Tuning a nanobody against the transcriptional regulator YdaS

The starting design is a nanobody modelled against YdaS, a Cro-superfamily DNA-binding protein from Pseudomonadota, and it meets the target with all three CDR loops and part of its framework. Every structure here is a prediction, and every statement about binding is inferred from those predictions without measurement.

Target sequence: MRLKEYLDTLPRGERKRLAQKLGVSLSYLCQMASGVAHISPLRSVQIEKATSGVVPRQHTRADWRELWPELSELDSGTPVTQVKEEP

Starting nanobody: QVQLQESGGGVVGPGGSLRLACAFSGRTSSIYAMAWFRQTPGEERDFVAAINRRDGSTSYGDFVEGRFTITRDNAKNTVNLQMNFLKPEDTADYYCAAFAFDRGGGGTTYWGQGTQVTVSS

This is the structural model for those sequences.
């Protein structure tokens, strides 16, 4: 899910709590979600953790392949939890 | 294509419990997270709970207040929501969601059909 879509699913007041968890203002969180504010590599990871993977870092930055080349294998549809040798 | 089938909805009294289940099938290998959402008529879908498929980390909406537990079984391709101490405010359609990577590095969200939970006094 993209950050904007995720925020649109949060009940009132919970967007502010997510902003507090990330150490940003609610205004800044909304700017990141709309694409107005840049999302740093550190914040991309923090957003992924705070959302339990619902907003993965791949959906917060276009350059994620350059920053995290190891994640390109997940785009092939082979997640770690479903290994090919899984009996 | 990922198909989701929800079950376990129903009618309970206040303080009651329900266990929702969601089975997902089809091309499930690209799924990176699963979640539950809820919706009341005329409202947007509200986030309830999510679980990371890789590390099993969980997140909950604040309104859950420790009453719900999301769990998964990656081998069986299921995600469950144990709901305890239900309140009338929990009355909604509950939707299972699966989040998958597409081939371009973007994502697709698959939704179940919804299962009604009604908490009546």
């Amino acid at each position: 899910m993209r950050l904007k879509e995720y925020l649109d699913t949060l009940p009132r007041g919970e967007r502010k709590r997510l902003a507090q968890k990330l150490g940003v203002s609610l205004s800044y969180l909304c700017q990141m979600a709309s694409g107005v504010a840049h999302i740093s590599p550190l914040r991309s990871v923090q957003i992924e953790k705070a959302t339990s993977g619902v907003v993965p870092r791949q959906h917060t930055r276009a350059d994620w392949r350059e920053l995290w080349p190891e994640l390109s294998e997940l785009d092939s549809g082979t997640p770690v939890t479903q290994v090919k040798e899984e009996p | 294509q990922v198909q989701l089938q929800e079950s376990g909805g129903g009618v309970v009294g206040p303080g009651g419990s329900l266990r929702l289940a969601c089975a997902f099938s089809g091309r499930t290998s690209s799924i990176y997270a699963m979640a539950w959402f809820r919706q009341t008529p005329g409202e947007e879908r509200d986030f309830v709970a999510a679980i990371n498929r890789r590390d099993g980390s969980t997140s909950y909406g604040d309104f859950v207040e420790g009453r719900f537990t999301i769990t998964r079984d990656n081998a069986k391709n299921t995600v469950n929501l144990q709901m305890n101490f239900l309140k009338p405010e929990d009355t909604a359609d509950y939707y299972c969601a699966a989040f998958a990577f597409d081939r371009g590095g973007g994502g697709t969200t698959y939704w179940g059909q919804g299962t009604q939970v009604t908490v009546s006094s």

Numbering runs sequentially along each chain, without an antibody scheme. Framework Phe47 rests on target Tyr6, Thr9 and Leu10, while Asp62 forms a salt bridge with target Arg17. CDR2 hydrogen-bonds to target Ser52, and CDR1 and CDR3 cover target Met1, Val54 and Pro56. Each mutant is compared with the parent sequence, the best design so far.

The first mutant combines T28I, S30D and R103Y. Thr28 has no steady contact, Ser30 lies against target Gly77, and Arg103 grazes target Arg65, Asp75 and Ser76. The modelled interaction becomes much weaker, with no reliable pose. The new aspartate may be repelled by target Asp75, though any of the three could be responsible.

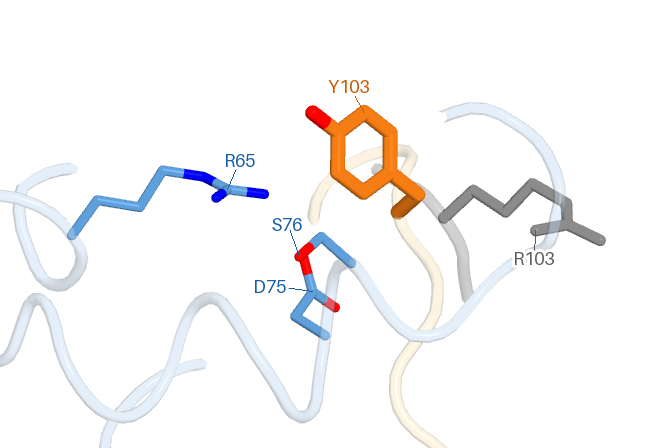
R103Y near target Arg65, Asp75 and Ser76, with the old side chain gray, the new one orange and target residues blue. Only one of the repeated predictions is pictured each time, with dashes for its possible hydrogen bonds; the text counts only contacts that most of the models share.

T28I is next paired with A50M in CDR2, where alanine brushes target Thr51, Ser52 and Val54. The predicted interaction weakens sharply, and the nanobody cannot be placed with confidence. Methionine may be too long for this space, although T28I remains a suspect.

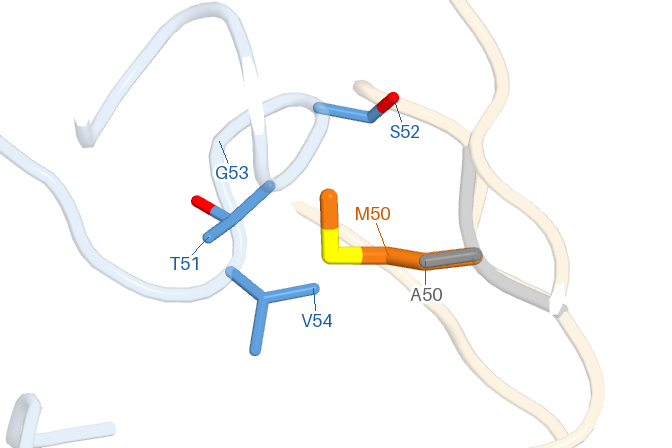
A50M, overlaid on the parent's pose, beside target Thr51, Ser52, Gly53 and Val54.

F99I and G105L both alter CDR3. Phe99 packs against target Met1 and Val54, and Gly105 skims several target residues, including His59 and Arg65. The modelled interaction gets stronger, and this mutant becomes the parent sequence. Ile99 lies on target Val54 and Pro56, while Leu105 only grazes target Arg65. Nearby, binder Ala33 gains target Gly53, Thr109 gains target Met1, and Tyr32 loses its hydrogen bond to the Met1 backbone. A compact branched side chain may fit this nonpolar patch better than a ring, but the two mutations are not separated.

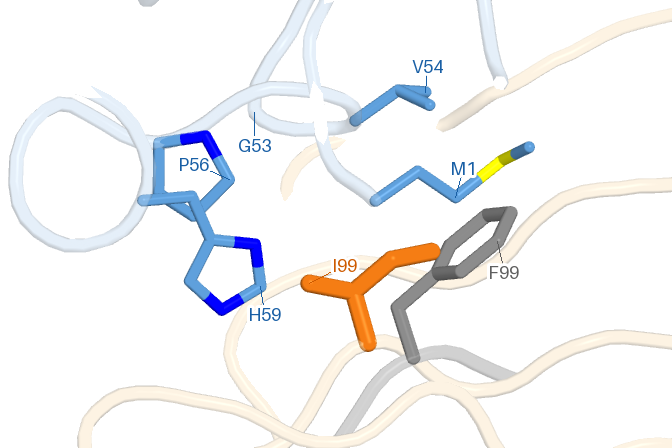
F99I among target Met1, Gly53, Val54, Pro56 and His59.

Another mutant carries S57Y, R103Y and T109I. Ser57 lightly touches target Ser52, Arg103 now rests on target Gly77, and Thr109 on target Met1. The result is a far weaker modelled interaction with no dependable pose. The two tyrosines add bulk that may crowd the interface.

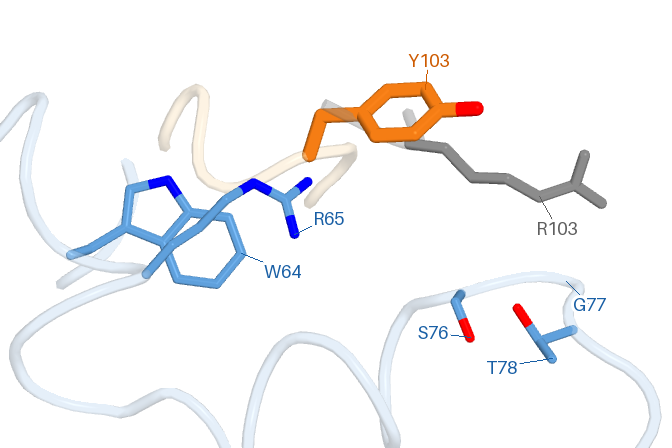
R103Y, overlaid on the parent's pose, near target Trp64, Arg65 and Gly77.

Y32V, N52D and S59Y replace three hydrogen-bonding residues. Tyr32 bonds to target Glu48 and packs on target Pro56, while binder Asn52 and Ser59 both bond to target Ser52. Predicted binding falls steeply, and no convincing complex forms. Valine lacks tyrosine's reach and hydroxyl, and the other two mutations plausibly disturb the close CDR2 pairing.

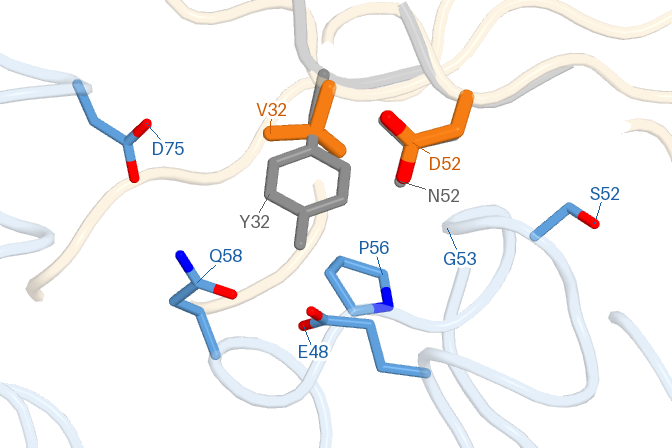
Y32V and N52D, overlaid on the parent's pose, with target Glu48, Ser52 and Pro56.

S30T, G104D and T109V come next. Ser30 just reaches target Asp75, Gly104 just reaches target Arg65, and Thr109 lies on target Met1. The modelled interaction is much weaker, leaving the pose uncertain. Aspartate might complement the arginine, but replacing glycine could cost CDR3 flexibility it needs.

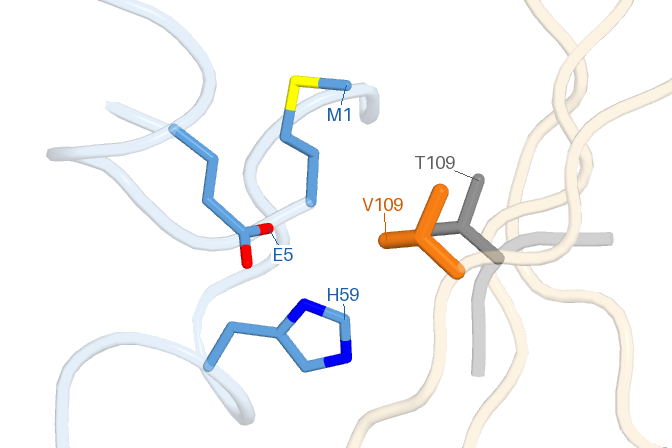
T109V beside target Met1, Glu5 and His59.

Y32E with A100S changes the tyrosine on target Glu48 and Pro56, and an alanine that brushes target His59. The modelled interaction weakens greatly and has no trustworthy pose. Glutamate would give up the ring and bring negative charge toward target Glu48, a likely though unisolated cause.

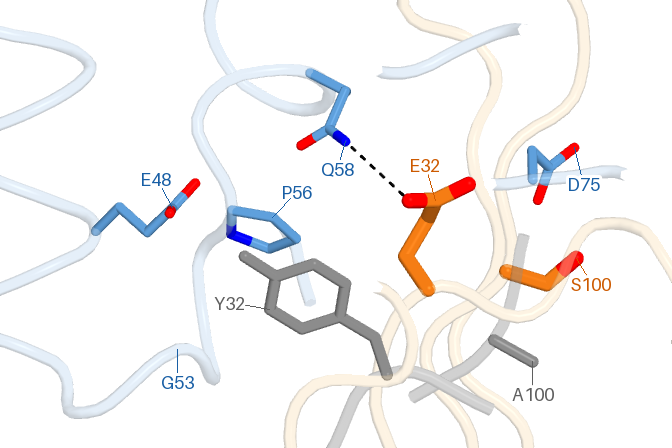
Y32E and A100S with target Glu48, Pro56 and Gln58.

Of the residues changed by T28N, N52S and R53L, only Asn52 has a steady contact, packing on target Ser52 and pairing with its backbone. Here the modelled interaction strengthens, and all three mutations enter the parent sequence. The pose shifts, yet binder Ser52 keeps the same contacts, and Asn28 and Leu53 make no lasting ones. These contacts do not explain the gain.

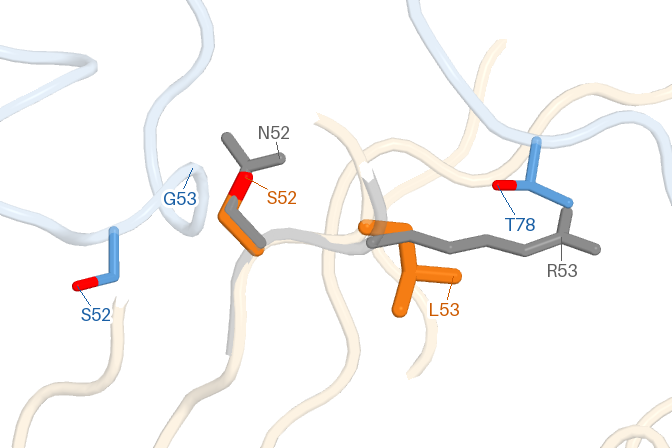
N52S and R53L near target Ser52, Gly53 and Thr78.

I99F is then combined with L105F. Ile99 now spans target Met1, Val54 and Pro56, while Leu105 has no stable partner. A much weaker interaction is predicted. In a shifted pose, Phe105 gains target Arg2, His59, Thr60 and Arg61, but Phe99 misses target Pro56, and binder Ala33, Phe37 and Ser52 lose packing. The added contacts apparently cannot offset the altered seating.

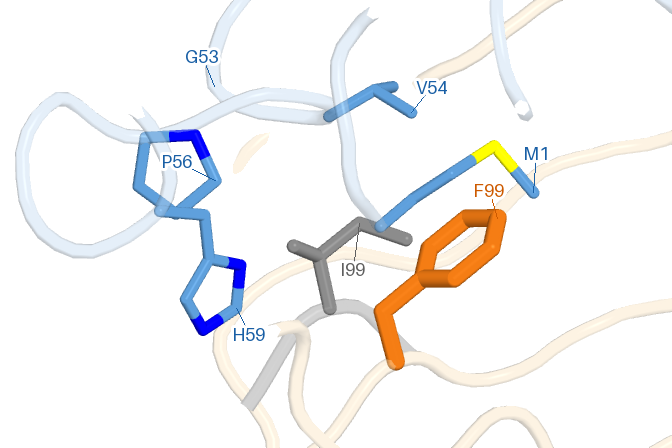
I99F within the patch of target Met1, Val54, Pro56 and His59.

Pairing L53R with I99F replaces a leucine with no steady contact and the same central isoleucine. Again the modelled interaction is far weaker. Arg53 finds no partner, Phe99 misses target Pro56, and the pose moves so that binder Tyr32 bonds to the backbones of target Met1 and Val54. That rearrangement also accompanies the previous mutant, which points toward their shared phenylalanine.

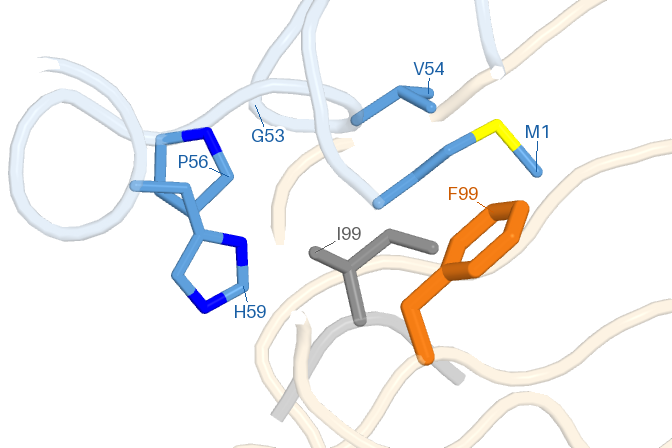
I99F with target Met1, Gly53, Val54 and Pro56.

S59L and I99M replace the serine hydrogen-bonded to target Ser52 and the isoleucine on the nonpolar patch. The modelled interaction gets weaker. Leu59 trades the hydrogen bond for packing on target Tyr6 and Thr51, while Met99 retains only target Met1. The pose shifts and binder Tyr32 rearranges as before, suggesting that isoleucine's shape matters beyond its hydrophobicity.

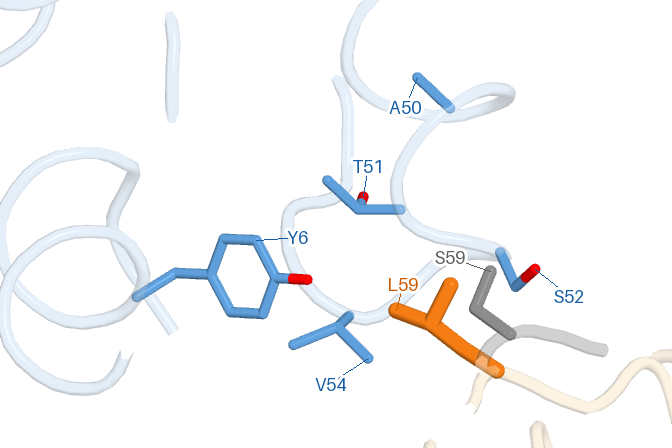
S59L beside target Tyr6, Thr51 and Ser52.

The following mutant carries S29I, A33L and R54M. Ser29 has no regular contact, Ala33 sits against target Gly53, and Arg54 forms a salt bridge with target Glu48 while lying near the like-charged target Arg57. The predicted interaction weakens drastically, without a credible pose. Leucine may be too large where alanine approaches the target backbone so closely.

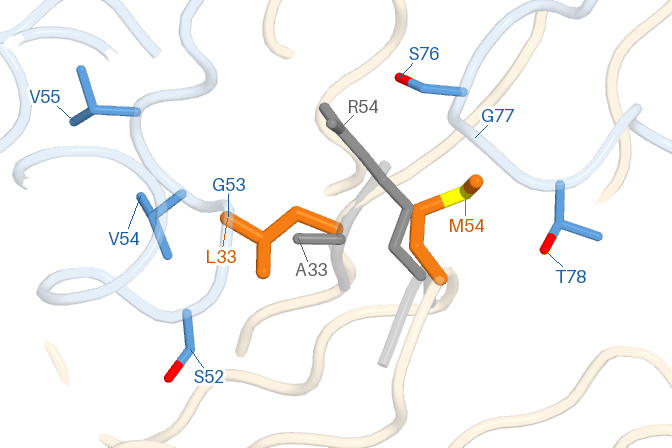
R54M and A33L, overlaid on the parent's pose, near target Ser52, Gly53 and Val54.

S30F, R54N and T109V change a serine that skims target Asp75, Gly77 and Thr78, the same salt-bridging arginine, and the threonine on target Met1. The modelled interaction grows stronger, making this the new parent sequence. Phe30 packs on target Asp75, Gly77 and Pro79, and Val109 stays on target Met1. Asn54 has no steady contact, so the salt bridge is dispensable here, perhaps because the repulsion leaves with it. The ring's broader packing is a plausible contributor.

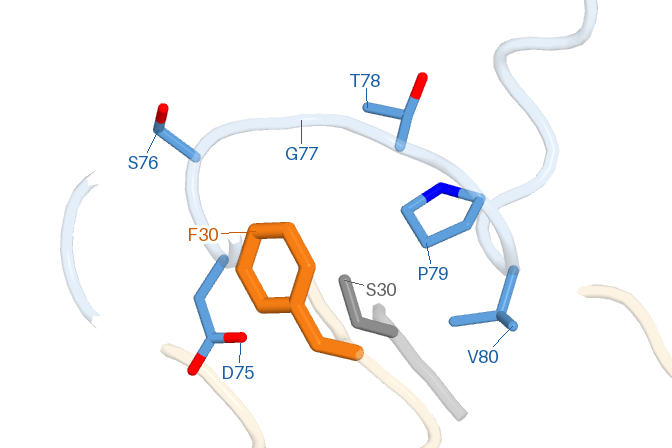
S30F along the target segment from Asp75 to Val80.

F30S, G106D and V109T alter that ring, a glycine with no steady contact, and the valine on target Met1. The modelled interaction drops to a much weaker level. Thr109 still touches target Met1, but Ser30 and Asp106 hold nothing. As the pose shifts, binder Ala100 loses a backbone hydrogen bond to target His59. Removing the ring may loosen one edge of the interface.

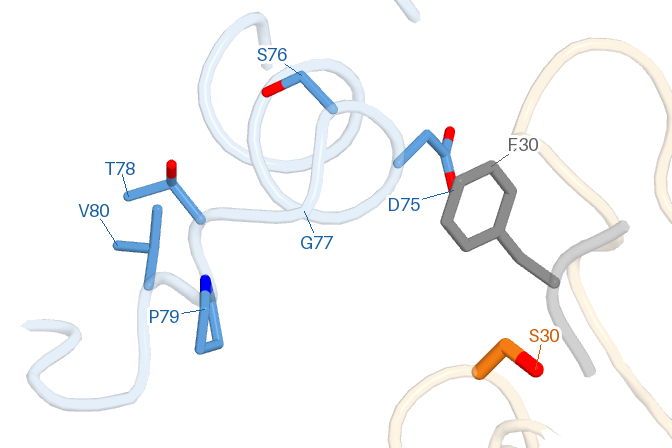
F30S facing target Asp75, Gly77 and Pro79.

F30S with L105G removes the ring from target Asp75, Gly77 and Pro79, along with a leucine that has no persistent contact. The modelled interaction is far weaker, and no pose is well supported. This fits a role for Phe30, though Leu105 could also help shape CDR3.

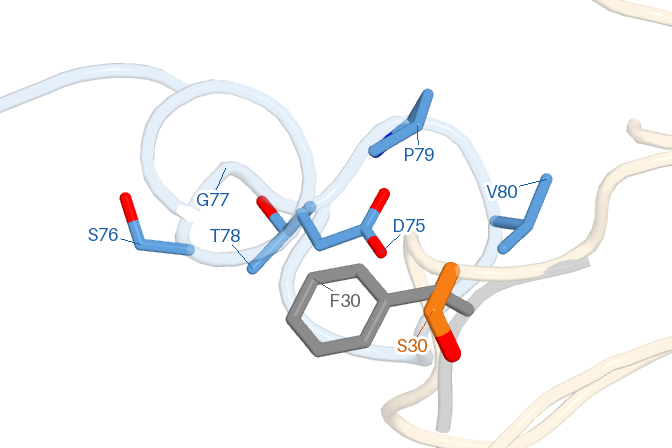
F30S, overlaid on the parent's pose, beside target Asp75 through Val80.

N28T and V109T replace an asparagine lacking steady contact and the valine on target Met1. This weakens the modelled interaction. Thr28 grazes target Val83, and Thr109 keeps the Met1 contact. Nonpolar valine may suit methionine better than threonine does, but the contacts do not settle it.

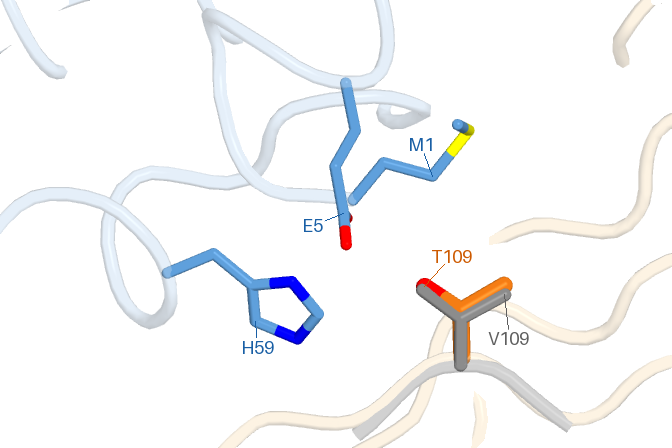
V109T near target Met1, Glu5 and His59.

The best design overall carries T28N, S30F, N52S, R53L, R54N, F99I, G105L and T109V. Its modelled interaction is far stronger than that of the starting design, and its interface is predicted with confidence.

Final nanobody: QVQLQESGGGVVGPGGSLRLACAFSGRNSFIYAMAWFRQTPGEERDFVAAISLNDGSTSYGDFVEGRFTITRDNAKNTVNLQMNFLKPEDTADYYCAAIAFDRGLGGTVYWGQGTQVTVSS

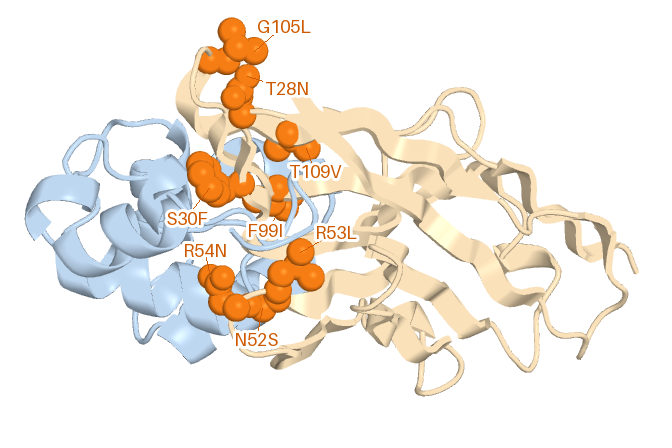
The final complex, with the target pale blue, the binder pale orange and side chains that differ from the start as orange spheres.

The predictions favor a binder that covers target Met1, Val54 and Pro56 with branched nonpolar side chains, as Ile99 does with help from Val109. They favor aromatic rings around that patch: Phe30 on target Gly77 and Pro79, Tyr32 on target Pro56 and Gln58, and Phe101 on target Trp64 and Arg65. Near target Ser52 and Gly53, they favor small residues, with binder Ser52, Thr58 and Ser59 supplying hydrogen bonds and Ala33 and Ala50 leaving room. Framework Phe37, Phe47 and Asp62, never varied, complete the interface through packing and the salt bridge to target Arg17.

The predictions disfavor phenylalanine or methionine at binder position 99, added bulk at 33, 50 or 59, loss of the rings at 30 or 32, and new acidic residues in the loops. Because every mutant changes several residues, each of these preferences remains an inference.